# Designing a minibinder against a Bacteriovoracales low-complexity protein

The target is a low-complexity protein from Bacteriovoracales.

Target sequence: MNTENQTFTAIKQKAEQRINLRNSTTLRLISSSDLSESSFDNSNMDRLHIKDSNLSSADFRKCNMKDAQFQFSNFDQANFEWSNLGNNQFHRTNLKDANLEFTNLSESNFTECTLNRTNFRWAGLKGARFISCNLSEADFSNTDISTAKFENCNLKGAKFNINTKLPFLKEKAIGFGMNFIGIQ

Starting binder sequence: MLSPQEQELLERMKKSAEKQGADGEEFEKYILKKHEELKESGKKFDFFEIQDYWRDAFADYMAEKEKEKQ

Co-folded model of the target and the binder:
């Protein structure tokens, strides 16, 4: 079966679910589109700009998306596992239930984002900032968030384990409603 | 010799690589080789710096394997 990817530099006002855009090296803009459940895995899309788009359940595994901007977009349940998302800007973006395990998120900013139950296990979060985000039940197990900043965030139920490095005392984390899950 | 945390990370990475079609033994050999290169640098690294280094190495490994399919 031929699995060759379509070649795009930009996708605008497109509604086509489950499209195969794997191994892209040219895509740099997605705007006003519904591309839910689509495949982008193994793509080099540094400086990618996504705005006003639905990418729920999309596959972004093993992508280079360093220096990207994601705005006003839906990534509910999207899979970013093993992707480079360093130095990214996420603004008013839904990442609920997204898989960010093993991602590089160093120096990335999340502003006014929905991050409920987002999986950050084993992610690199050095210097990350979370401003006015809903992080309820997000999983920070096995992460170093000691240099991360959390401002005006909902951390109720957010998980951390014995390997997590916190930017505040454990007692303060408990006071925010965070959930210590031991060695899990 | 790997610490318990390092061993756990390697096993988790190996399982993920296998799920994506990689040869688990080849992957493990690759990461351990990169780990030895890191140790030979003489610079002291904590666990999370090792995790960052291995994550980058894994990304390179998987990209190389994807090219071989093309």
């Amino acid at each position: 079966m031929n699995t060759e990817n379509q070649t795009f530099t930009a996708i605008k006002q497109k509604a086509e679910q489950r499209i195969n855009l794997r191994n892209s090296t040219t895509l740099r803009l997605i705007s006003s589109s519904d591309l839910s459940e689509s495949s982008f895995d193994n793509s080099n899309m540094d400086r990618l700009h996504i705005k006003d788009s639905n990418l729920s359940s999309a596959d972004f595994r093993k992508c280079n998306m360093k220096d990207a901007q994601f705005q006003f977009s839906n990534f509910d349940q999207a899979n970013f596992e093993w992707s480079n998302l360093g130095n990214n800007q996420f603004h008013r973006t839904n990442l609920k239930d997204a898989n960010l395990e093993f991602t590089n998120l160093s120096e990335s900013n999340f502003t006014e984002c929905t991050l409920n139950r987002t999986n950050f296990r084993w992610a690199g979060l050095k210097g990350a900032r979370f401003i006015s985000c809903n992080l309820s039940e997000a999983d920070f197990s096995n992460t170093d968030i000691s240099t991360a900043k959390f401002e005006n965030c909902n951390l109720k139920g957010a998980k951390f384990n014995i390997n997590t490095k916190l930017p505040f005392l454990k007692e303060k984390a408990i006071g925010f409603g965070m959930n210590f899950i031991g060695i899990q | 010799m790997l610490s318990p945390q390092e061993q756990e990370l390697l096993e988790r990475m190996k399982k993920s690589a296998e799920k994506q079609g990689a040869d688990g033994e080849e992957f493990e050999k690759y990461i351990l080789k990169k780990h030895e290169e890191l140790k030979e640098s003489g610079k002291k690294f904590d666990f999370f710096e090792i995790q960052d280094y291995w994550r980058d190495a894994f990304a390179d490994y998987m990209a190389e394997k994807e090219k071989e399919k093309q």

Every structure and binding outcome here is predicted by computation, not measured.

## Helix 1 and the target's acidic residues

Round 1 is S16K, and we'd expect this variant to bind more weakly than the starting design. The binder's S16, on helix 1, hydrogen bonds to target E81 and W82 and rests against the tryptophan. With lysine there, no reliable bound arrangement emerges. A positive charge looks sensible beside a glutamate, but the longer side chain may be hard to fit in this setting. The starting sequence remains the working design.

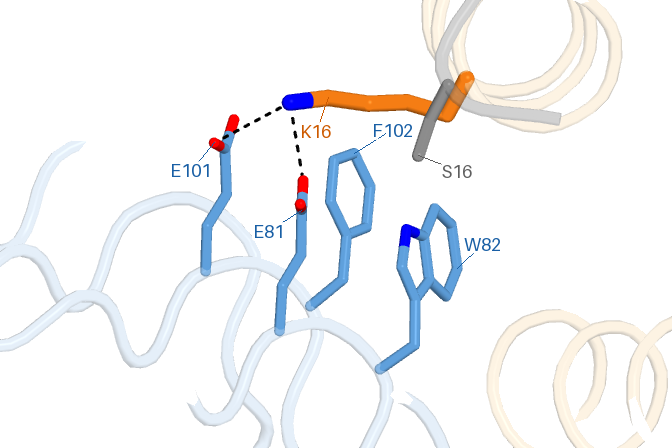
S16K near target E81, W82, E101 and F102, with the old side chain in gray, the new one in orange and target residues in blue. Throughout, dashed lines are the polar contacts of just the one model drawn; the discussion ignores those that don't recur across predictions.

Round 2 tries R12Y, and predicted affinity is about the same. The binder's R12 forms a salt bridge with target E101 and leans on F102. Tyrosine hydrogen bonds to E101 instead and lies against E101, F102 and W122. The added packing may offset the lost charge pair, but the substitution is not kept.

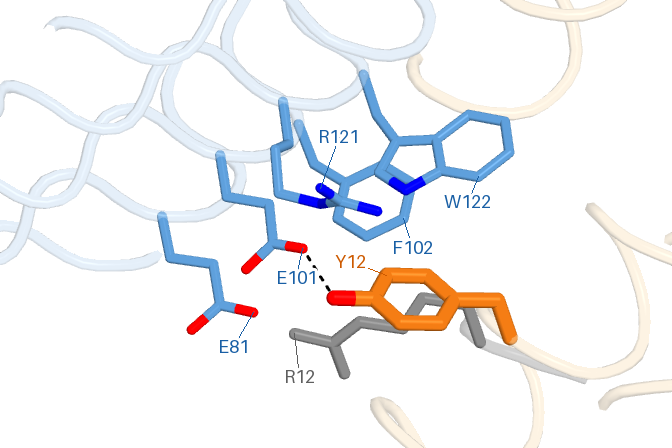
R12Y with target E101, F102 and W122.

## Helix 3 at target W122, and the binder's tail

Round 3 is Q51Y, and the predicted outcome is a loss of affinity. The binder's Q51, on helix 3, sits against target W122 and hydrogen bonds to its backbone. The tyrosine variant cannot be placed on the target with confidence. Perhaps a rigid ring cannot reach that backbone as a flexible amide does. Q51 stays.

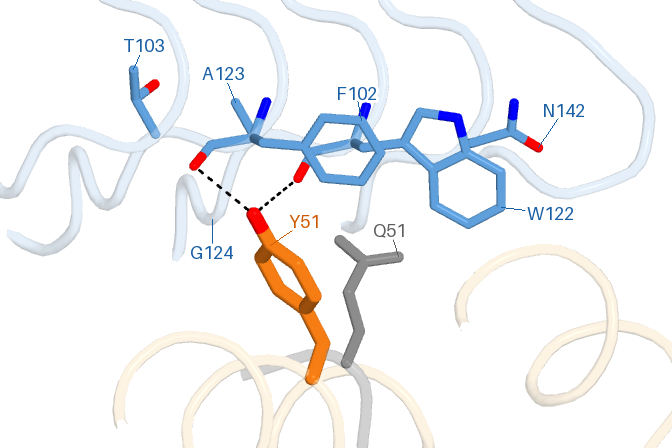
Q51Y with target F102, W122, A123 and G124.

In round 4, modelling Q70H suggests essentially unchanged binding. Position 70 is the binder's last residue, and neither glutamine nor histidine keeps a lasting contact with the target there. The working design keeps Q70.

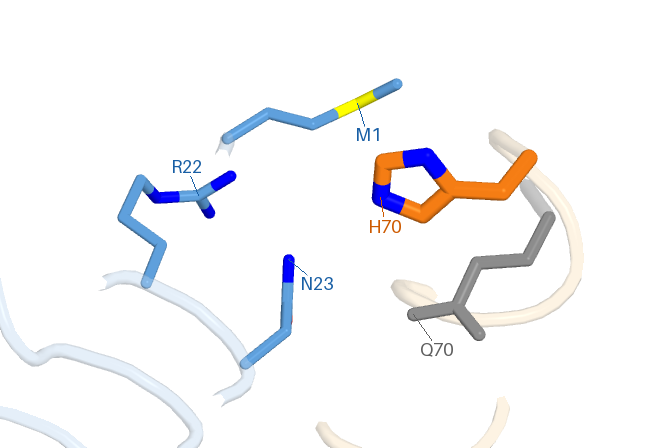
Q70H with target M1, R22 and N23.

For Q51M in round 5, we'd expect weaker binding than the working design's. Methionine is flexible and close to glutamine in size, but cannot donate a hydrogen bond to the backbone of target W122. Again there is no trustworthy complex to inspect, which suggests that the polar contact matters as well as the shape. The substitution is dropped.

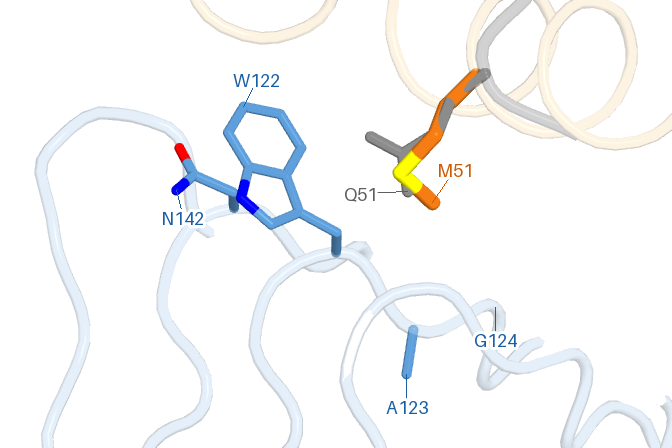
Q51M with target W122, A123, G124 and N142.

## Helix 1 along target W82 and F102

Round 6 brings Q20Y, and predicted affinity improves. The binder's Q20 touches and hydrogen bonds to target K62. Tyrosine instead lies against R61, E81 and W82, with a hydrogen bond to E81. A broad ring with a polar tip probably suits this mixture of charged and aromatic neighbours. Y20 joins the working design.

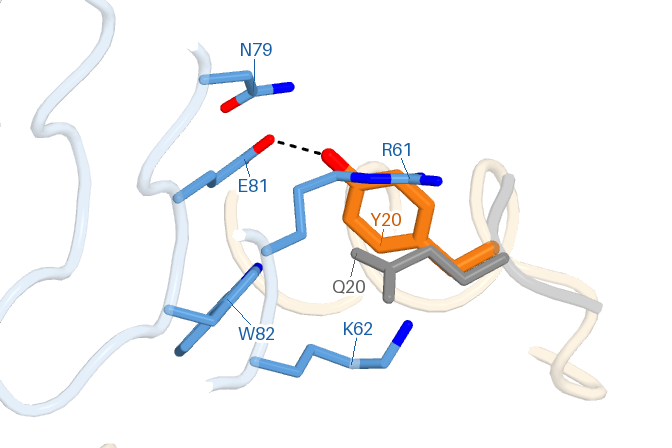
Q20Y with target R61, K62, E81 and W82.

Round 7 is R12V, and the computed outcome is a gain of affinity. In the working design, R12 pairs with target E101 and touches F102 and W122. Valine gives up the salt bridge and keeps both aromatic contacts. As round 2 also suggests, that charge pair seems dispensable, and a compact hydrophobic group may meet the rings without the cost of immobilizing a long, charged chain. V12 is carried forward.

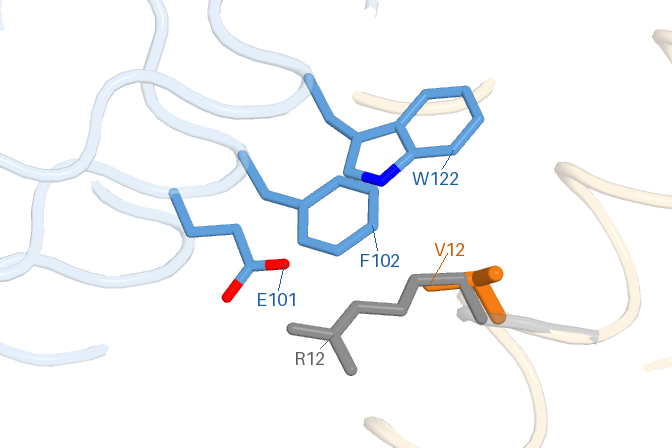
R12V with target E101, F102 and W122.

## Both helices across the aromatic surface

Round 8 combines Y20Q/Q51R/Y61F, and modelling suggests poorer binding. Returning binder position 20 to glutamine trades the contacts with target R61 and E81 for a hydrogen bond to K62. R51 stays against target W122 and hydrogen bonds to the backbone of both W122 and A123, while binder position 61 has no persistent contact before or after. Elsewhere, binder K19 loses its salt bridge to target E81, and binder R55 comes off F102.

Undoing the favorable Y20 is a plausible cause, but this round cannot separate the three substitutions. None is kept.

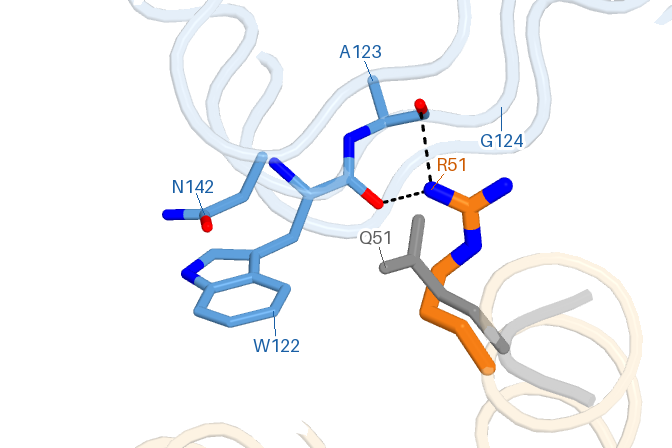
Q51R with target W122, A123, G124 and N142.

For F47L in round 9, we'd expect binding to be weaker than the working design's. The binder's F47 rests on target W122, whereas leucine makes no stable contact, perhaps because it falls short of the ring. Binder E8 also leaves W122, and a new contact between binder R55 and target N104 apparently does not compensate. F47 stays.

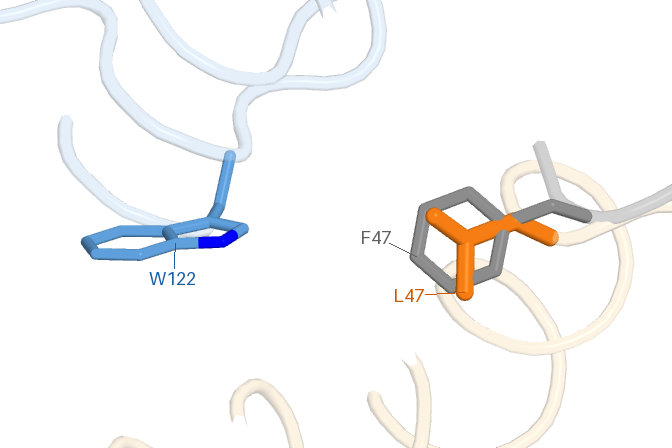
F47L with target W122.

Round 10 combines S16K/Q51R/A59L, and predicted affinity improves greatly. Binder S16, by now touching only target W82, becomes a lysine that lies along E81, W82 and F102 and forms salt bridges with E81 and E101. R51 keeps glutamine's contacts with target W122 and adds a hydrogen bond to the A123 backbone. L59 reaches target K62, where alanine has no lasting contact.

Other contacts shift too. Binder R55 gains hydrogen bonds to the backbone of target W82 and S83 while losing its packing against F102, and binder E8 gains a hydrogen bond to N163. Binder K19 and E66 let go of target E81 and N42, respectively.

All three substitutions enter the working design, and none can take sole credit. S16K alone is predicted to hurt in round 1, so its value probably depends on its partners here or on the earlier changes at positions 12 and 20.

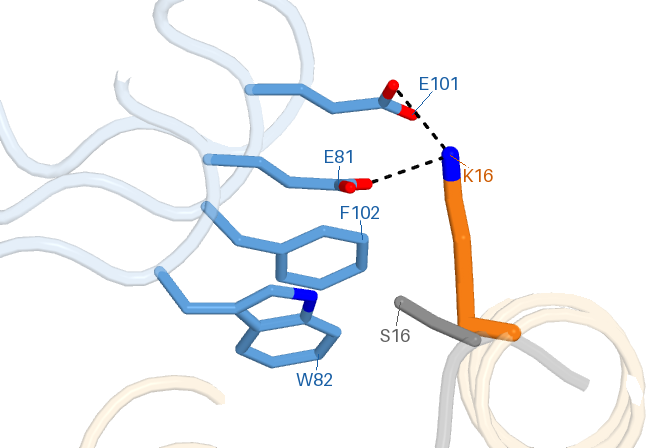
S16K with target E81, W82, E101 and F102.

## Helix 3 from target K62 to K165

Round 11 is L59F, and the predicted outcome is a large loss of affinity. Both side chains touch target K62, but with phenylalanine, binder R55 loses its hydrogen bonds to the backbone of target W82, S83 and F102. The bulkier ring may shift the helix enough to disturb R55, one turn away. L59 stays.

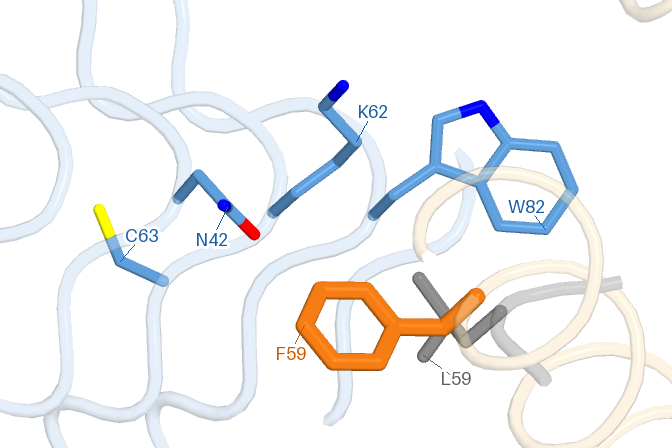
L59F with target N42, K62, C63 and W82.

In round 12, modelling F48S suggests much poorer binding. The binder's F48 spreads over target N142, T143, D144 and K165, while serine reaches only D144. Binder R55 again loses its backbone hydrogen bonds and settles against target N104. Although this patch is polar, its backbone and side-chain carbons offer a surface for a ring, and covering it may steady the whole helix. F48 is retained.

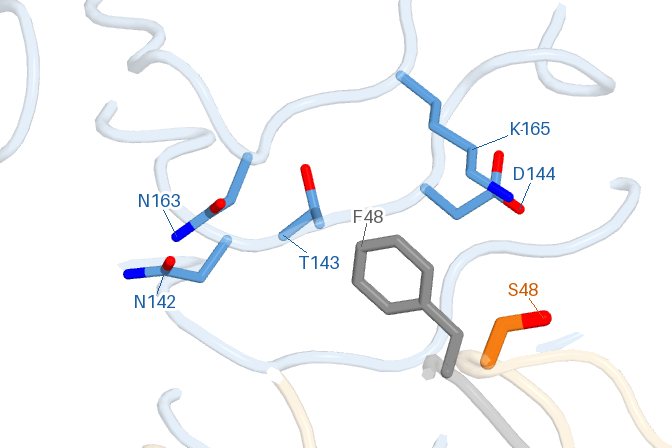
F48S with target N142, T143, D144 and K165.

For F47Y in round 13, we'd expect binding on par with the working design's. Tyrosine replaces packing against target W122 with a hydrogen bond to it, while binder E8 loses its contacts with W122 and N163. The exchange appears roughly even, and the working design is unchanged.

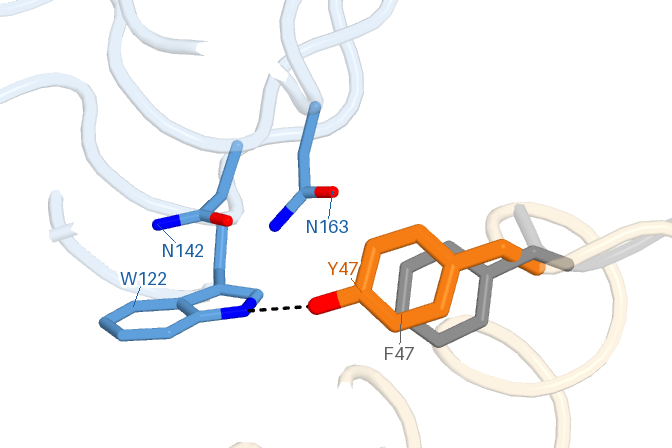
F47Y with target W122, N142 and N163.

Round 14 tries R51F, and predicted affinity falls sharply. Phenylalanine lies against target F102 and W122 but cannot reproduce arginine's hydrogen bonds to the W122 and A123 backbone. Binder R55 also exchanges its backbone bonds for contact with target N104. Together with Q51Y and Q51M, this suggests that the position needs a flexible hydrogen bond donor despite its aromatic surroundings. R51 stays.

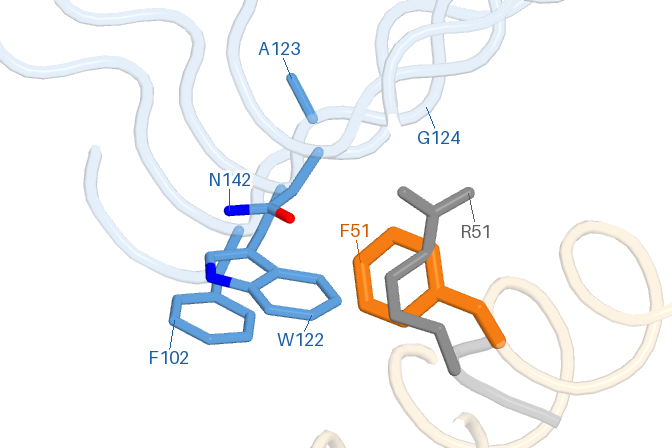
R51F with target F102, W122 and A123.

Round 15 is F48R, and the computed outcome is a large loss of affinity. The phenylalanine covering target N142, T143, D144 and K165 is gone, and the variant has no dependable bound structure to examine. Arginine could in principle pair with D144, but K165 may repel it, and it is probably a poor replacement for a nonpolar ring. The substitution is dropped.

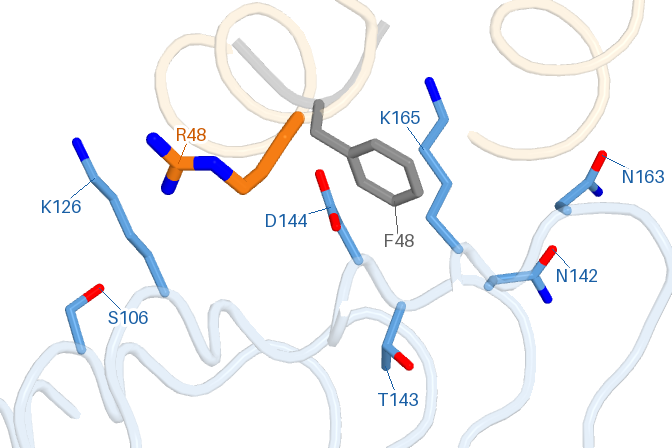
F48R with target N142, T143, D144 and K165.

Round 16 returns to F47L, and modelling suggests better binding. Leucine now keeps the contact with target W122 and also reaches N163. Binder K16 adds packing against target E101, while binder E8 loses its contacts with W122 and N163. The same substitution makes no stable contact in round 9, so the changes from round 10 may seat the binder differently and bring leucine within reach. L47 is kept.

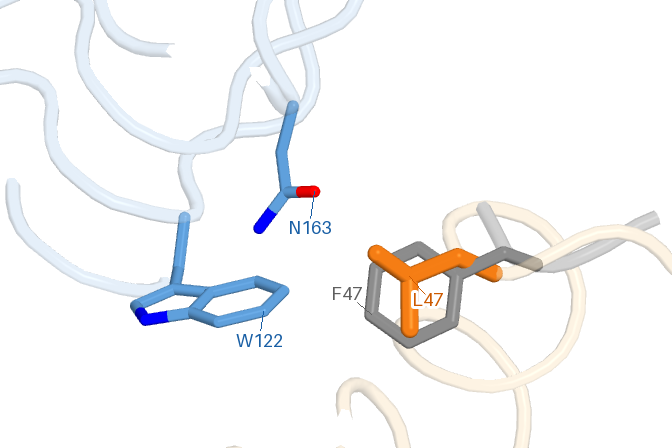
F47L with target W122 and N163.

## The whole interface

The best design overall carries R12V/S16K/Q20Y/F47L/Q51R/A59L. It is predicted to bind far better than the starting design, and its interface is modelled with confidence.

Final binder sequence: MLSPQEQELLEVMKKKAEKYGADGEEFEKYILKKHEELKESGKKFDLFEIRDYWRDAFLDYMAEKEKEKQ

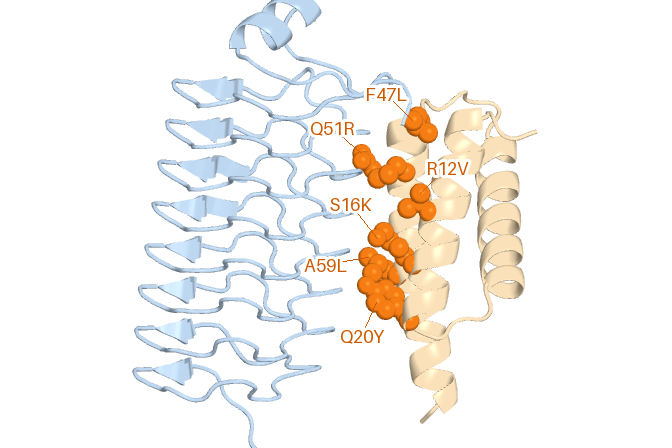
The final complex, with the target in pale blue, the binder in pale orange and side chains that differ from the start as orange spheres.

The predictions favor a binder that covers target W82, F102 and W122 with hydrophobic side chains, here L9, V12, M13, L47 and F58. On helix 1, they favor a compact nonpolar residue at 12 and a tyrosine at 20 that reaches target R61, E81 and W82. Alongside the other substitutions, lysine at 16 suits target E81 and E101.

On helix 3, they favor flexible hydrogen bond donors at 51 and 55, both arginine here, that reach the target's backbone. Flanking these are phenylalanine at 48, covering target N142 to D144 and K165, and leucine at 59, against target K62. Binder D46, in the preceding loop, pairs with target K165, though it also sits near the like-charged D144.

The predictions argue against serine or arginine at 48, aromatic residues or methionine at 51, and phenylalanine at 59. Several of the largest predicted losses coincide with binder R55 losing its backbone hydrogen bonds, so check those after any nearby change. At 16 and 47, the preferred side chain appears to depend on the rest of the interface, so a rejected substitution can be worth revisiting once its surroundings change.